Side-chain edits in a nanobody designed against a Rhodobacterales response regulator domain

The target was a response regulatory domain-containing protein from Rhodobacterales, and the sequence used may be just one domain of it. The site was a helical surface where the nonpolar Leu11, Leu12, Val13, Leu15 and Pro103 sat alongside Lys18, Thr20 and the acidic Asp16, Asp19, Glu22 and Asp23.

Target sequence: MVKILLVEDELLVGLDIKDTFEDAGHEVDGPYPTVAEALRVAQANPPELGFLDVRLADGVVDPLAKWLSDHAIPLVFHSGHAGAYNYGSDYPHAAFCEKPSTPNELLAIVEQQARDK

Starting nanobody (VHH): QVQLVESGGGSVQAGGSLRLSCAASGSISSFKIVGWFRQAPGKEREGVAALKIDKGYIYYANSVKGRFTVSLDNAKNTVYLQMNSLKPEDTALYYCAAGLGRFLLDFMNGGPDYWGQGTQVTVSA

This is the structural model for those sequences.
């Protein structure tokens, strides 16, 4: 069981991802639609893993990703934008999940990333 | 074969309320998602609200959020749509729908597995 911070501004997508992780026995904090809210939540109640949409309503995910990485919290980036941002060089230990994702792909990446921390 | 039968449509003045009902012929708990769609004249059918039966997660389209409430009565095998603060733009044929798939995105975009015949809602200025 992993405590996951879910950051996603598309509610349909976020609720489906939350349902997928919860069905597998994970605890989900989210979905949160903004970087500002997600960062406040993470600081108050640190997660065990961050599952972050690359683009959010109030900007790109970078401030949150940096905070999580600085606190050794495993990261998964969820993206539909190929090549729009080079997260690999900034976050060499992060995993990447391309949209659209199947439930099995979502679970496999999160569970692998949580074990590899 | 599953049948969904809507009722409760009608005419109302702007600012009024209506409650739609959708009775299912089989156990409603055999579905993963239930919800409501609408189609105004000359427009594509659009999702209005959906409810994940097992966890109770609910989605509302932005145009109805805060005004409409979807609910489920398992004992009566019935889905409700309470529509408050109605506007002329809410005029449409309203469909009850149900899905065997678990994902709201698929339900709202690709369509449900089962559809009712629809009930007309008309809101006059």
């Amino acid at each position: 069981m992993v405590k996951i911070l879910l950051v996603e501004d598309e509610l349909l997508v976020g609720l489906d991802i939350k349902d997928t992780f919860e069905d597998a026995g994970h605890e989900v904090d989210g979905p949160y639609p903004t970087v500002a809210e997600a960062l406040r939540v993470a600081q108050a109640n640190p997660p065990e893993l961050g599952f972050l949409d690359v683009r959010l309503a109030d900007g790109v995910v970078d401030p949150l990703a940096k905070w999580l990485s600085d606190h050794a919290i495993p990261l998964v980036f969820h993206s539909g934008h190929a090549g729009a941002y080079n997260y690999g060089s900034d976050y060499p230990h992060a995993a990447f999940c391309e949209k659209p994702s199947t439930p099995n792909e979502l679970l496999a990446i999160v569970e692998q990333q949580a074990r590899d921390k | 074969q599953v049948q969904l039968v809507e009722s409760g449509g009608g005419s109302v003045q702007a600012g009024g309320s209506l409650r739609l009902s959708c009775a299912a012929s089989g156990s409603i708990s055999s579905f993963k998602i239930v919800g409501w769609f609408r189609q105004a004249p000359g427009k594509e059918r659009e999702g209005v609200a959906a409810l994940k039966i097992d966890k109770g997660y609910i989605y509302y389209a932005n145009s109805v959020k805060g005004r409409f409430t979807v609910s489920l009565d398992n004992a009566k095998n019935t889905v409700y749509l309470q529509m408050n603060s109605l506007k002329p733009e809410d005029t449409a044929l309203y469909y009850c729908a149900a899905g065997l798939g678990r994902f709201l995105l698929d339900f709202m975009n690709g369509g449900p597995d089962y559809w009712g015949q629809g009930t007309q809602v008309t809101v006059s200025a």

Residues are numbered sequentially along each chain, with no antibody numbering scheme. The nanobody met the site through CDR2 (positions 52 to 59 at the interface) and CDR3 (positions 102 to 109). Each variant was built on the current lead and compared with it. Every structure and every effect on binding here was a computational prediction, and none was measured.

The first variant, Leu105→Tyr + Met108→Trp in CDR3, was a better predicted binder than the starting design. Leu105 had rested against target Leu12, whereas the tyrosine reached target Val13 and kept the backbone hydrogen bond to target Asp16. Trp108 lay on target Leu12, as the methionine had. Broad rings may have covered this nonpolar patch more fully, though the variant could not show which edit mattered. Both were carried forward in the current lead.

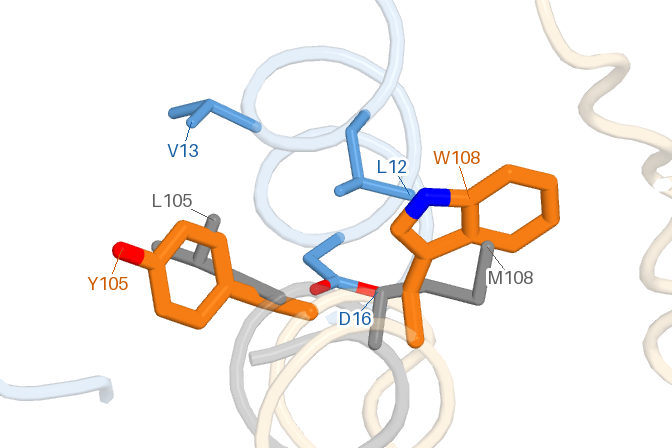
Leu105→Tyr + Met108→Trp beside target Leu12, Val13 and Asp16, with old side chains in gray, new ones in orange and target residues in blue. The close-ups each come from a single predicted structure, whose polar contacts are dashed; a bond that most other predictions lack is treated as absent in the text.

With Lys52→Tyr in CDR2, predicted affinity decreased. The lysine had formed salt bridges with target Asp16 and Asp19. The tyrosine lay against target Leu15 and Asp19 and hydrogen bonded to Asp16, while the nanobody's Lys55 lost its salt bridge to target Glu22 and its hydrogen bond to the Asp19 backbone. A neutral ring was probably a poor substitute for an amine between acids.

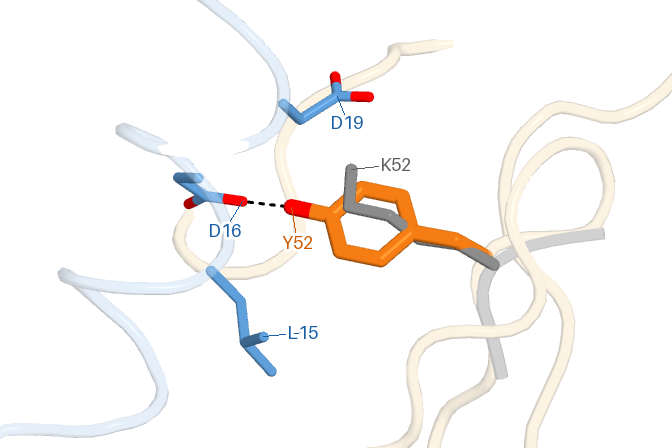
Lys52→Tyr with target Leu15, Asp16 and Asp19.

Trp108→Tyr + Asn109→Phe came out behind in the prediction. Tyr108 still contacted target Leu12, and Phe109 settled against that same leucine, which the asparagine had only grazed. The added contact did not pay off. The smaller ring at 108 or crowding from 109 could have been responsible, but the contacts did not settle it.

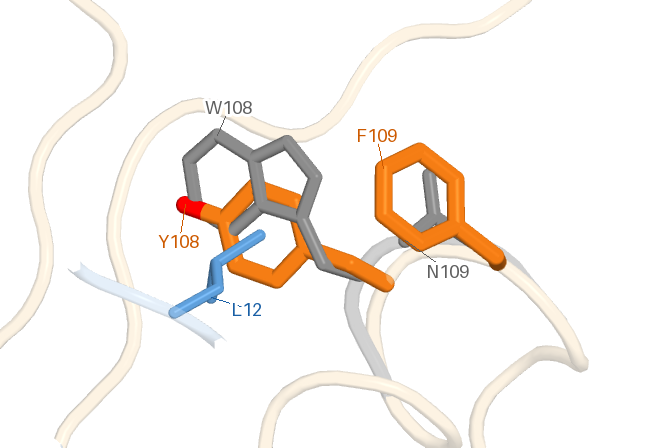
Trp108→Tyr + Asn109→Phe around target Leu12.

Asp54→Arg in CDR2 made the modelled interaction stronger. The aspartate had placed a negative charge close to target Asp19, and the arginine instead formed a salt bridge with target Asp23. Reversing a charge does two things at once, so the gain could have come from relieving repulsion, adding attraction, or both. Arg54 joined Tyr105 and Trp108 in the current lead.

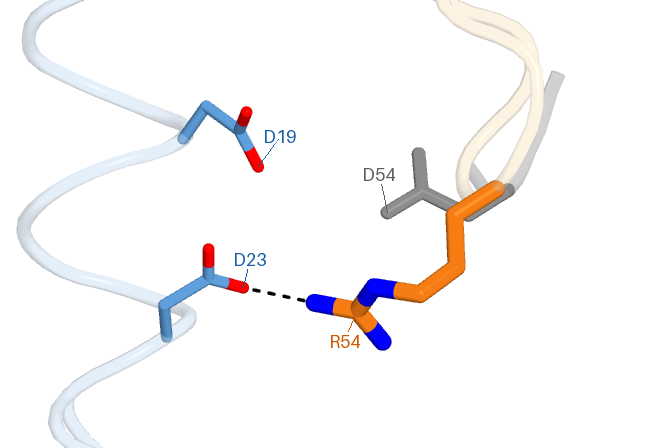
Asp54→Arg with target Asp19 and Asp23.

Lys52→Arg gave a poorer predicted binder. The arginine kept the salt bridge to target Asp19 but not the one to Asp16, and the nanobody's Arg54 and Lys55 both lost their pairing with target Asp23. Positive charge alone was evidently not enough at 52. The broad guanidinium group may have fitted less well than lysine's compact amine and shifted the loop.

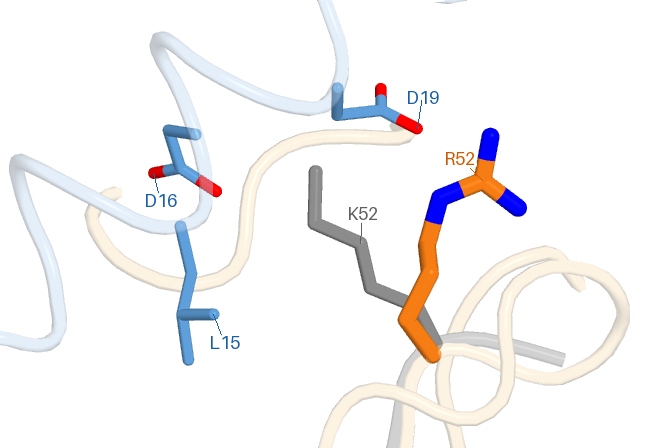
Lys52→Arg with target Leu15, Asp16 and Asp19.

For Arg54→Asn + Tyr57→Ser, predicted affinity fell sharply. Asn54 gave up the salt bridge to target Asp23 and found no stable partner. Tyr57 had stretched across target Leu15, Lys18 and Asp19 and hydrogen bonded to Glu22, while the serine merely brushed Asp19. The nanobody's Lys55 and Arg102 also lost their salt bridges to Asp19, which suggested that the damage had spread beyond the edited positions.

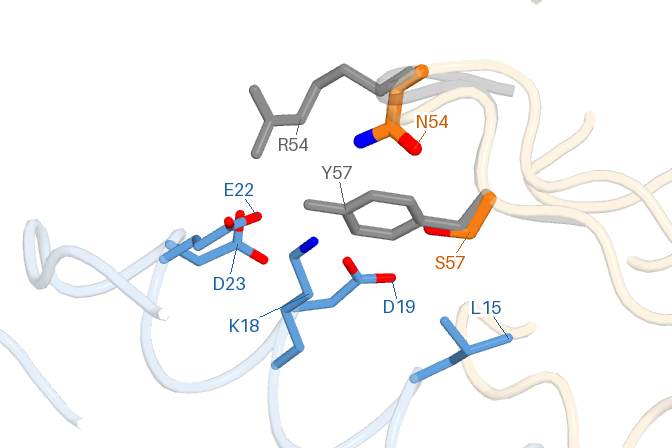
Arg54→Asn + Tyr57→Ser with target Leu15, Lys18, Asp19, Glu22 and Asp23.

Tyr105→Leu, a return to the starting residue, was expected to hurt. In the current lead the tyrosine spanned target Leu12 and Val13, and the leucine reached only Leu12. Both kept the backbone hydrogen bond to target Asp16. This isolated one half of the first variant, showing that Tyr105 contributed to the prediction in its own right, probably through wider coverage of the patch.

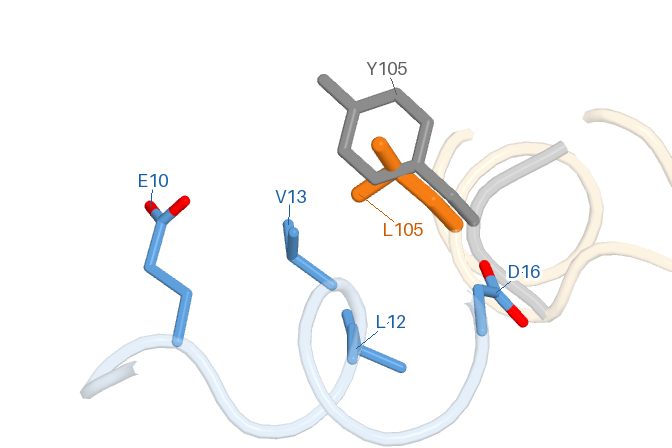
Tyr105→Leu with target Glu10, Leu12, Val13 and Asp16.

Phe103→Leu in CDR3 left predicted affinity about the same. The phenylalanine had touched target Asp16 and Pro103. The leucine retained only the Asp16 contact, while the nanobody's Arg102 gained a hydrogen bond to target Thr20. Either the proline contact was worth little or the new bond made up for it. The current lead kept Phe103.

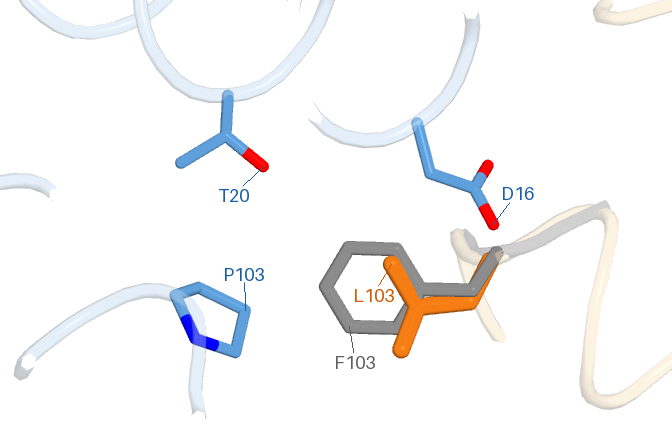
Phe103→Leu with target Asp16, Thr20 and Pro103.

The modelled interaction got weaker with Arg102→His. This CDR3 arginine had formed salt bridges with target Asp19 and Asp23, whereas the histidine hydrogen bonded to target Thr20 and leaned on target Pro103. Histidine is shorter and mostly uncharged at neutral pH, and its new contacts apparently could not replace the ion pairs.

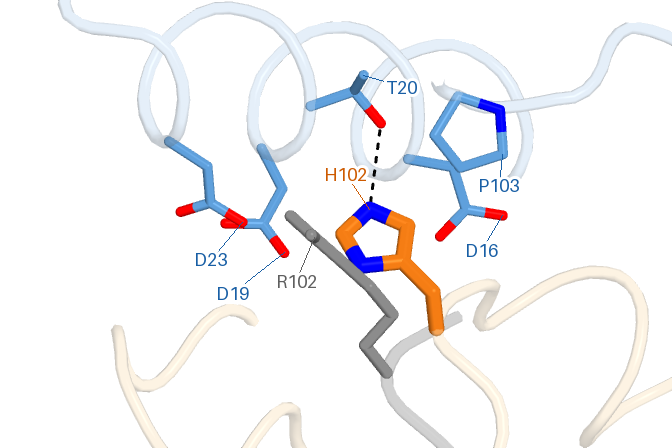
Arg102→His with target Asp16, Asp19, Thr20, Asp23 and Pro103.

Phe103→Gln + Trp108→Met was a poorer predicted binder. Gln103 stayed against target Asp16 but lost target Pro103, and Met108 still touched target Leu12. Leucine at 103 had lost the same proline contact without a penalty, so glutamine's polarity or the smaller surface at 108 seemed likelier causes. The variant did not separate them.

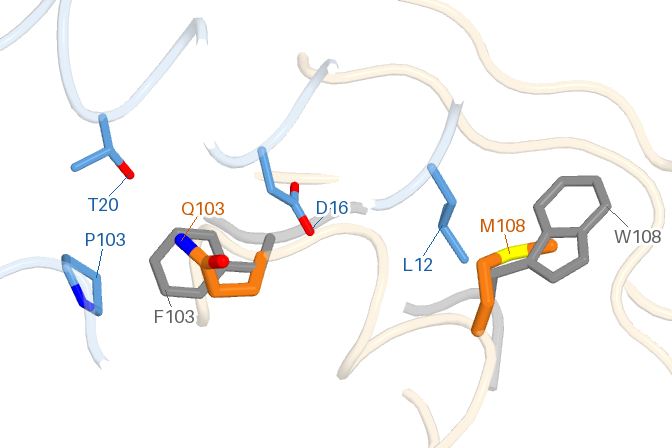
Phe103→Gln + Trp108→Met with target Leu12, Asp16, Thr20 and Pro103.

Lys55→Asn + Tyr57→Leu lowered predicted affinity. Lys55 had been a hub in CDR2, pairing with target Asp19, Glu22 and Asp23 and hydrogen bonding to the Asp19 backbone. The asparagine managed only a hydrogen bond to Asp19. Leu57 held on to target Leu15 but lost Lys18, Asp19 and Glu22. The nanobody's Arg54 drew closer against target Asp23, which apparently could not offset the combined loss of charge and ring surface.

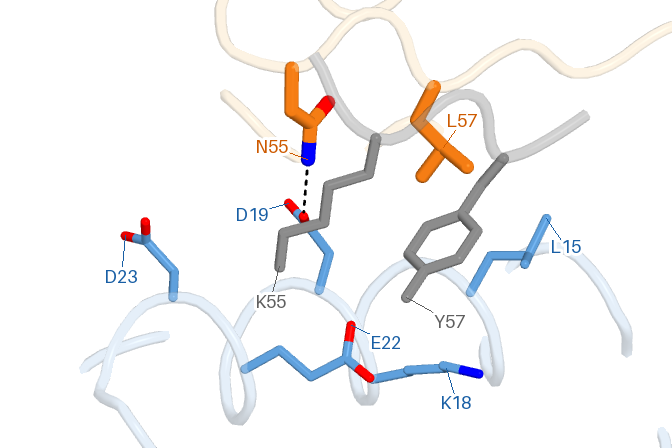
Lys55→Asn + Tyr57→Leu with target Leu15, Lys18, Asp19, Glu22 and Asp23.

Tyr57→Phe + Leu104→Phe came out about level in the prediction. Phe57 stayed against target Lys18 and Asp19 but lost Leu15 and, lacking a hydroxyl, the hydrogen bond to Glu22. The nanobody's Lys55 also lay less closely against Asp19. In CDR3, Phe104 covered target Leu12 as well as the Leu15 that the leucine had touched, and kept the backbone hydrogen bond to target Asp16. Both edits may have been neutral, or a gain may have cancelled a loss. Neither was kept.

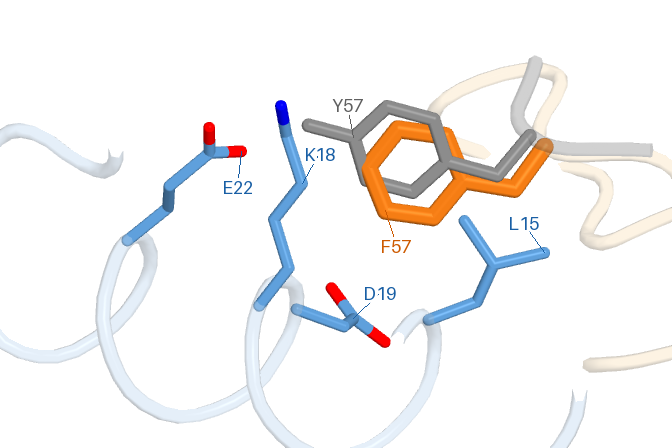
Tyr57→Phe with target Leu15, Lys18, Asp19 and Glu22.

Tyr59→Trp in CDR2 was expected to hurt. Both rings rested on target Leu11 and Leu12, so the contacts offered no explanation. The bulkier indole may have fitted less comfortably, a caution against assuming that a bigger aromatic always suits a nonpolar patch.

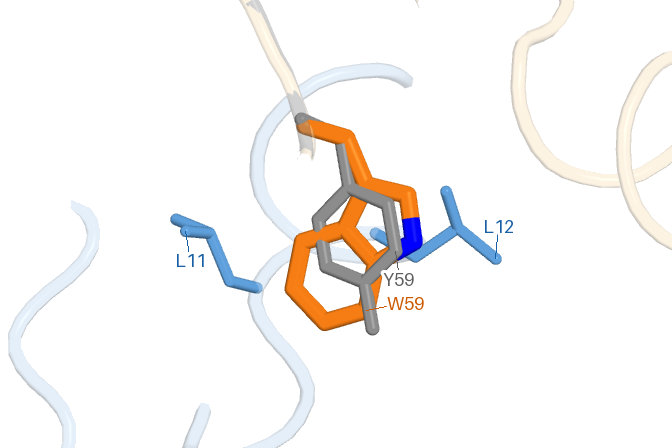
Tyr59→Trp with target Leu11 and Leu12.

Lys52→Arg + Lys55→Arg came out behind in the prediction. Arg52 again paired with target Asp19 and missed Asp16. Arg55 kept salt bridges to target Asp19 and Glu22, but lost Asp23 and moved its backbone contact from Asp19 to Glu22. The nanobody's Arg102 picked up a hydrogen bond to the Asp19 backbone. Since Lys52→Arg had already been unfavorable alone, this said little about arginine at 55, except that it did not rescue the design.

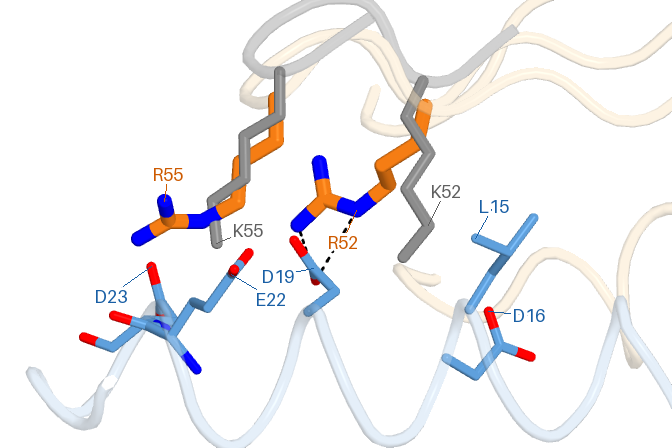
Lys52→Arg + Lys55→Arg with target Leu15, Asp16, Asp19, Glu22 and Asp23.

Leu104→Val + Tyr105→Trp was a much poorer predicted binder. The shorter valine touched target Leu12 in place of Leu15, and the tryptophan kept Leu12 but lost target Val13. Both backbone hydrogen bonds to target Asp16 survived. The large drop therefore seemed to reflect side-chain fit on the nonpolar patch, although neither edit could be blamed individually.

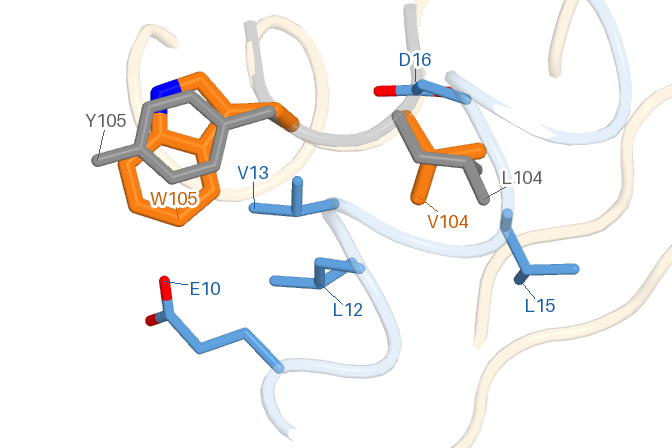
Leu104→Val + Tyr105→Trp with target Glu10, Leu12, Val13, Leu15 and Asp16.

Arg54→Ser made little difference to predicted affinity. The salt bridge to target Asp23 disappeared, and the serine only skimmed target Asp19. That implied the earlier gain from Asp54→Arg came mostly from removing a repulsive acid. It also pointed toward Tyr57→Ser as the main trouble in the variant that carried Asn54, though asparagine was never tried alone. The current lead kept Arg54.

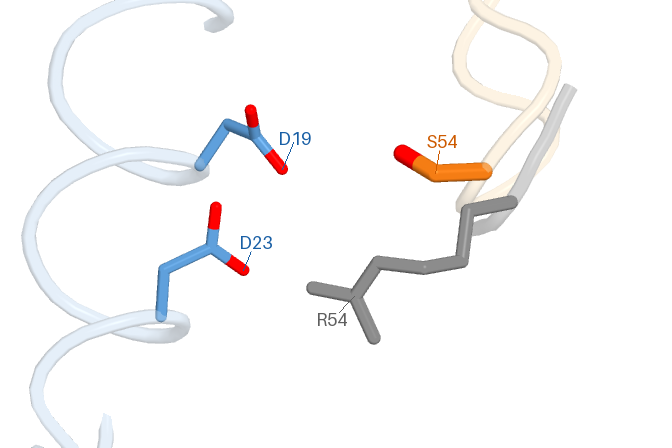
Arg54→Ser with target Asp19 and Asp23.

With Leu104→Arg, the modelled interaction got far weaker. The leucine had sat against target Leu15 with its backbone hydrogen bonded to target Asp16. The variant could not be placed reliably on the target, so its contacts were unknown. A plausible reading was that a long, charged side chain could not be buried among the target's leucines, even with acids nearby.

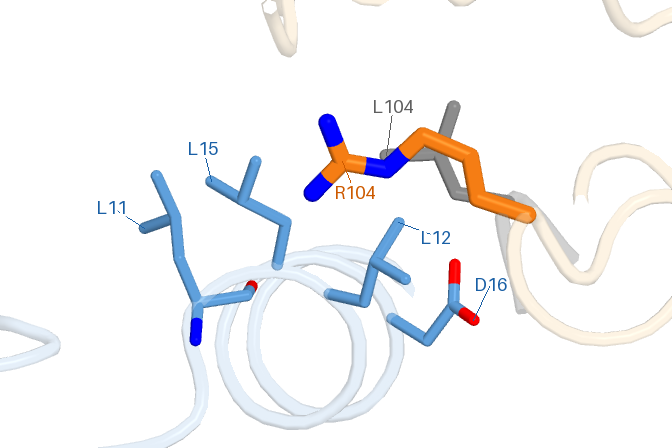
Leu104→Arg, with the variant laid onto the earlier design's pose, beside target Leu11, Leu12, Leu15 and Asp16.

The best design overall carried Asp54→Arg + Leu105→Tyr + Met108→Trp. It was a far better predicted binder than the starting nanobody, although confidence in its modelled interface was only moderate.

Final nanobody: QVQLVESGGGSVQAGGSLRLSCAASGSISSFKIVGWFRQAPGKEREGVAALKIRKGYIYYANSVKGRFTVSLDNAKNTVYLQMNSLKPEDTALYYCAAGLGRFLYDFWNGGPDYWGQGTQVTVSA

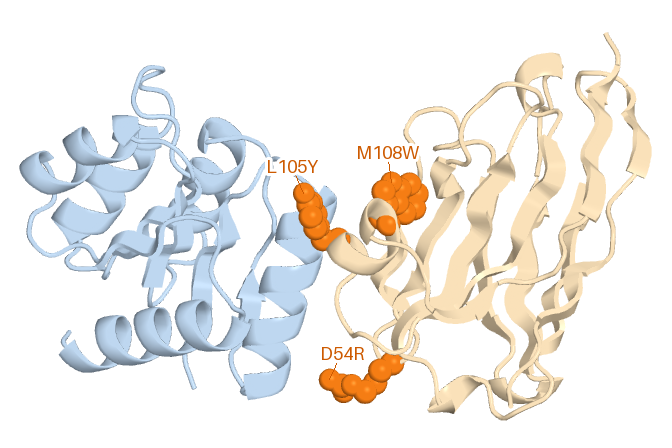
The whole final complex, with the target in pale blue, the nanobody in pale orange and the side chains that differ from the start as orange spheres.

Taken together, the predictions favored a binder that met the target's acids with positive charge and its neighboring nonpolar patch with well-fitted hydrophobic side chains. On the acidic side, that meant nanobody Lys52 between target Asp16 and Asp19, and nanobody Arg102 reaching target Asp19 and Asp23. Nanobody Lys55, paired with target Asp19, Glu22 and Asp23, and an aromatic ring at 57 along the helix also looked worth keeping, though both were only edited in pairs. Position 54 mainly needed to be free of negative charge, with arginine and serine faring alike.

On the nonpolar side, the predictions favored nanobody Tyr59 on target Leu11 and Leu12, Tyr105 across target Leu12 and Val13, and leucine or possibly phenylalanine at 104 against target Leu15. The backbone at 104 and 105 hydrogen bonded to target Asp16. Trp108 over target Leu12 belonged to the best design, but its own contribution was never isolated, and position 103 accepted phenylalanine or leucine.

The predictions argued against an acid at 54, tyrosine or arginine at 52, histidine at 102, tryptophan at 59 and leucine at 105. The heaviest predicted penalties came from arginine at 104, from valine at 104 together with tryptophan at 105, and from cutting 57 down to serine alongside asparagine at 54.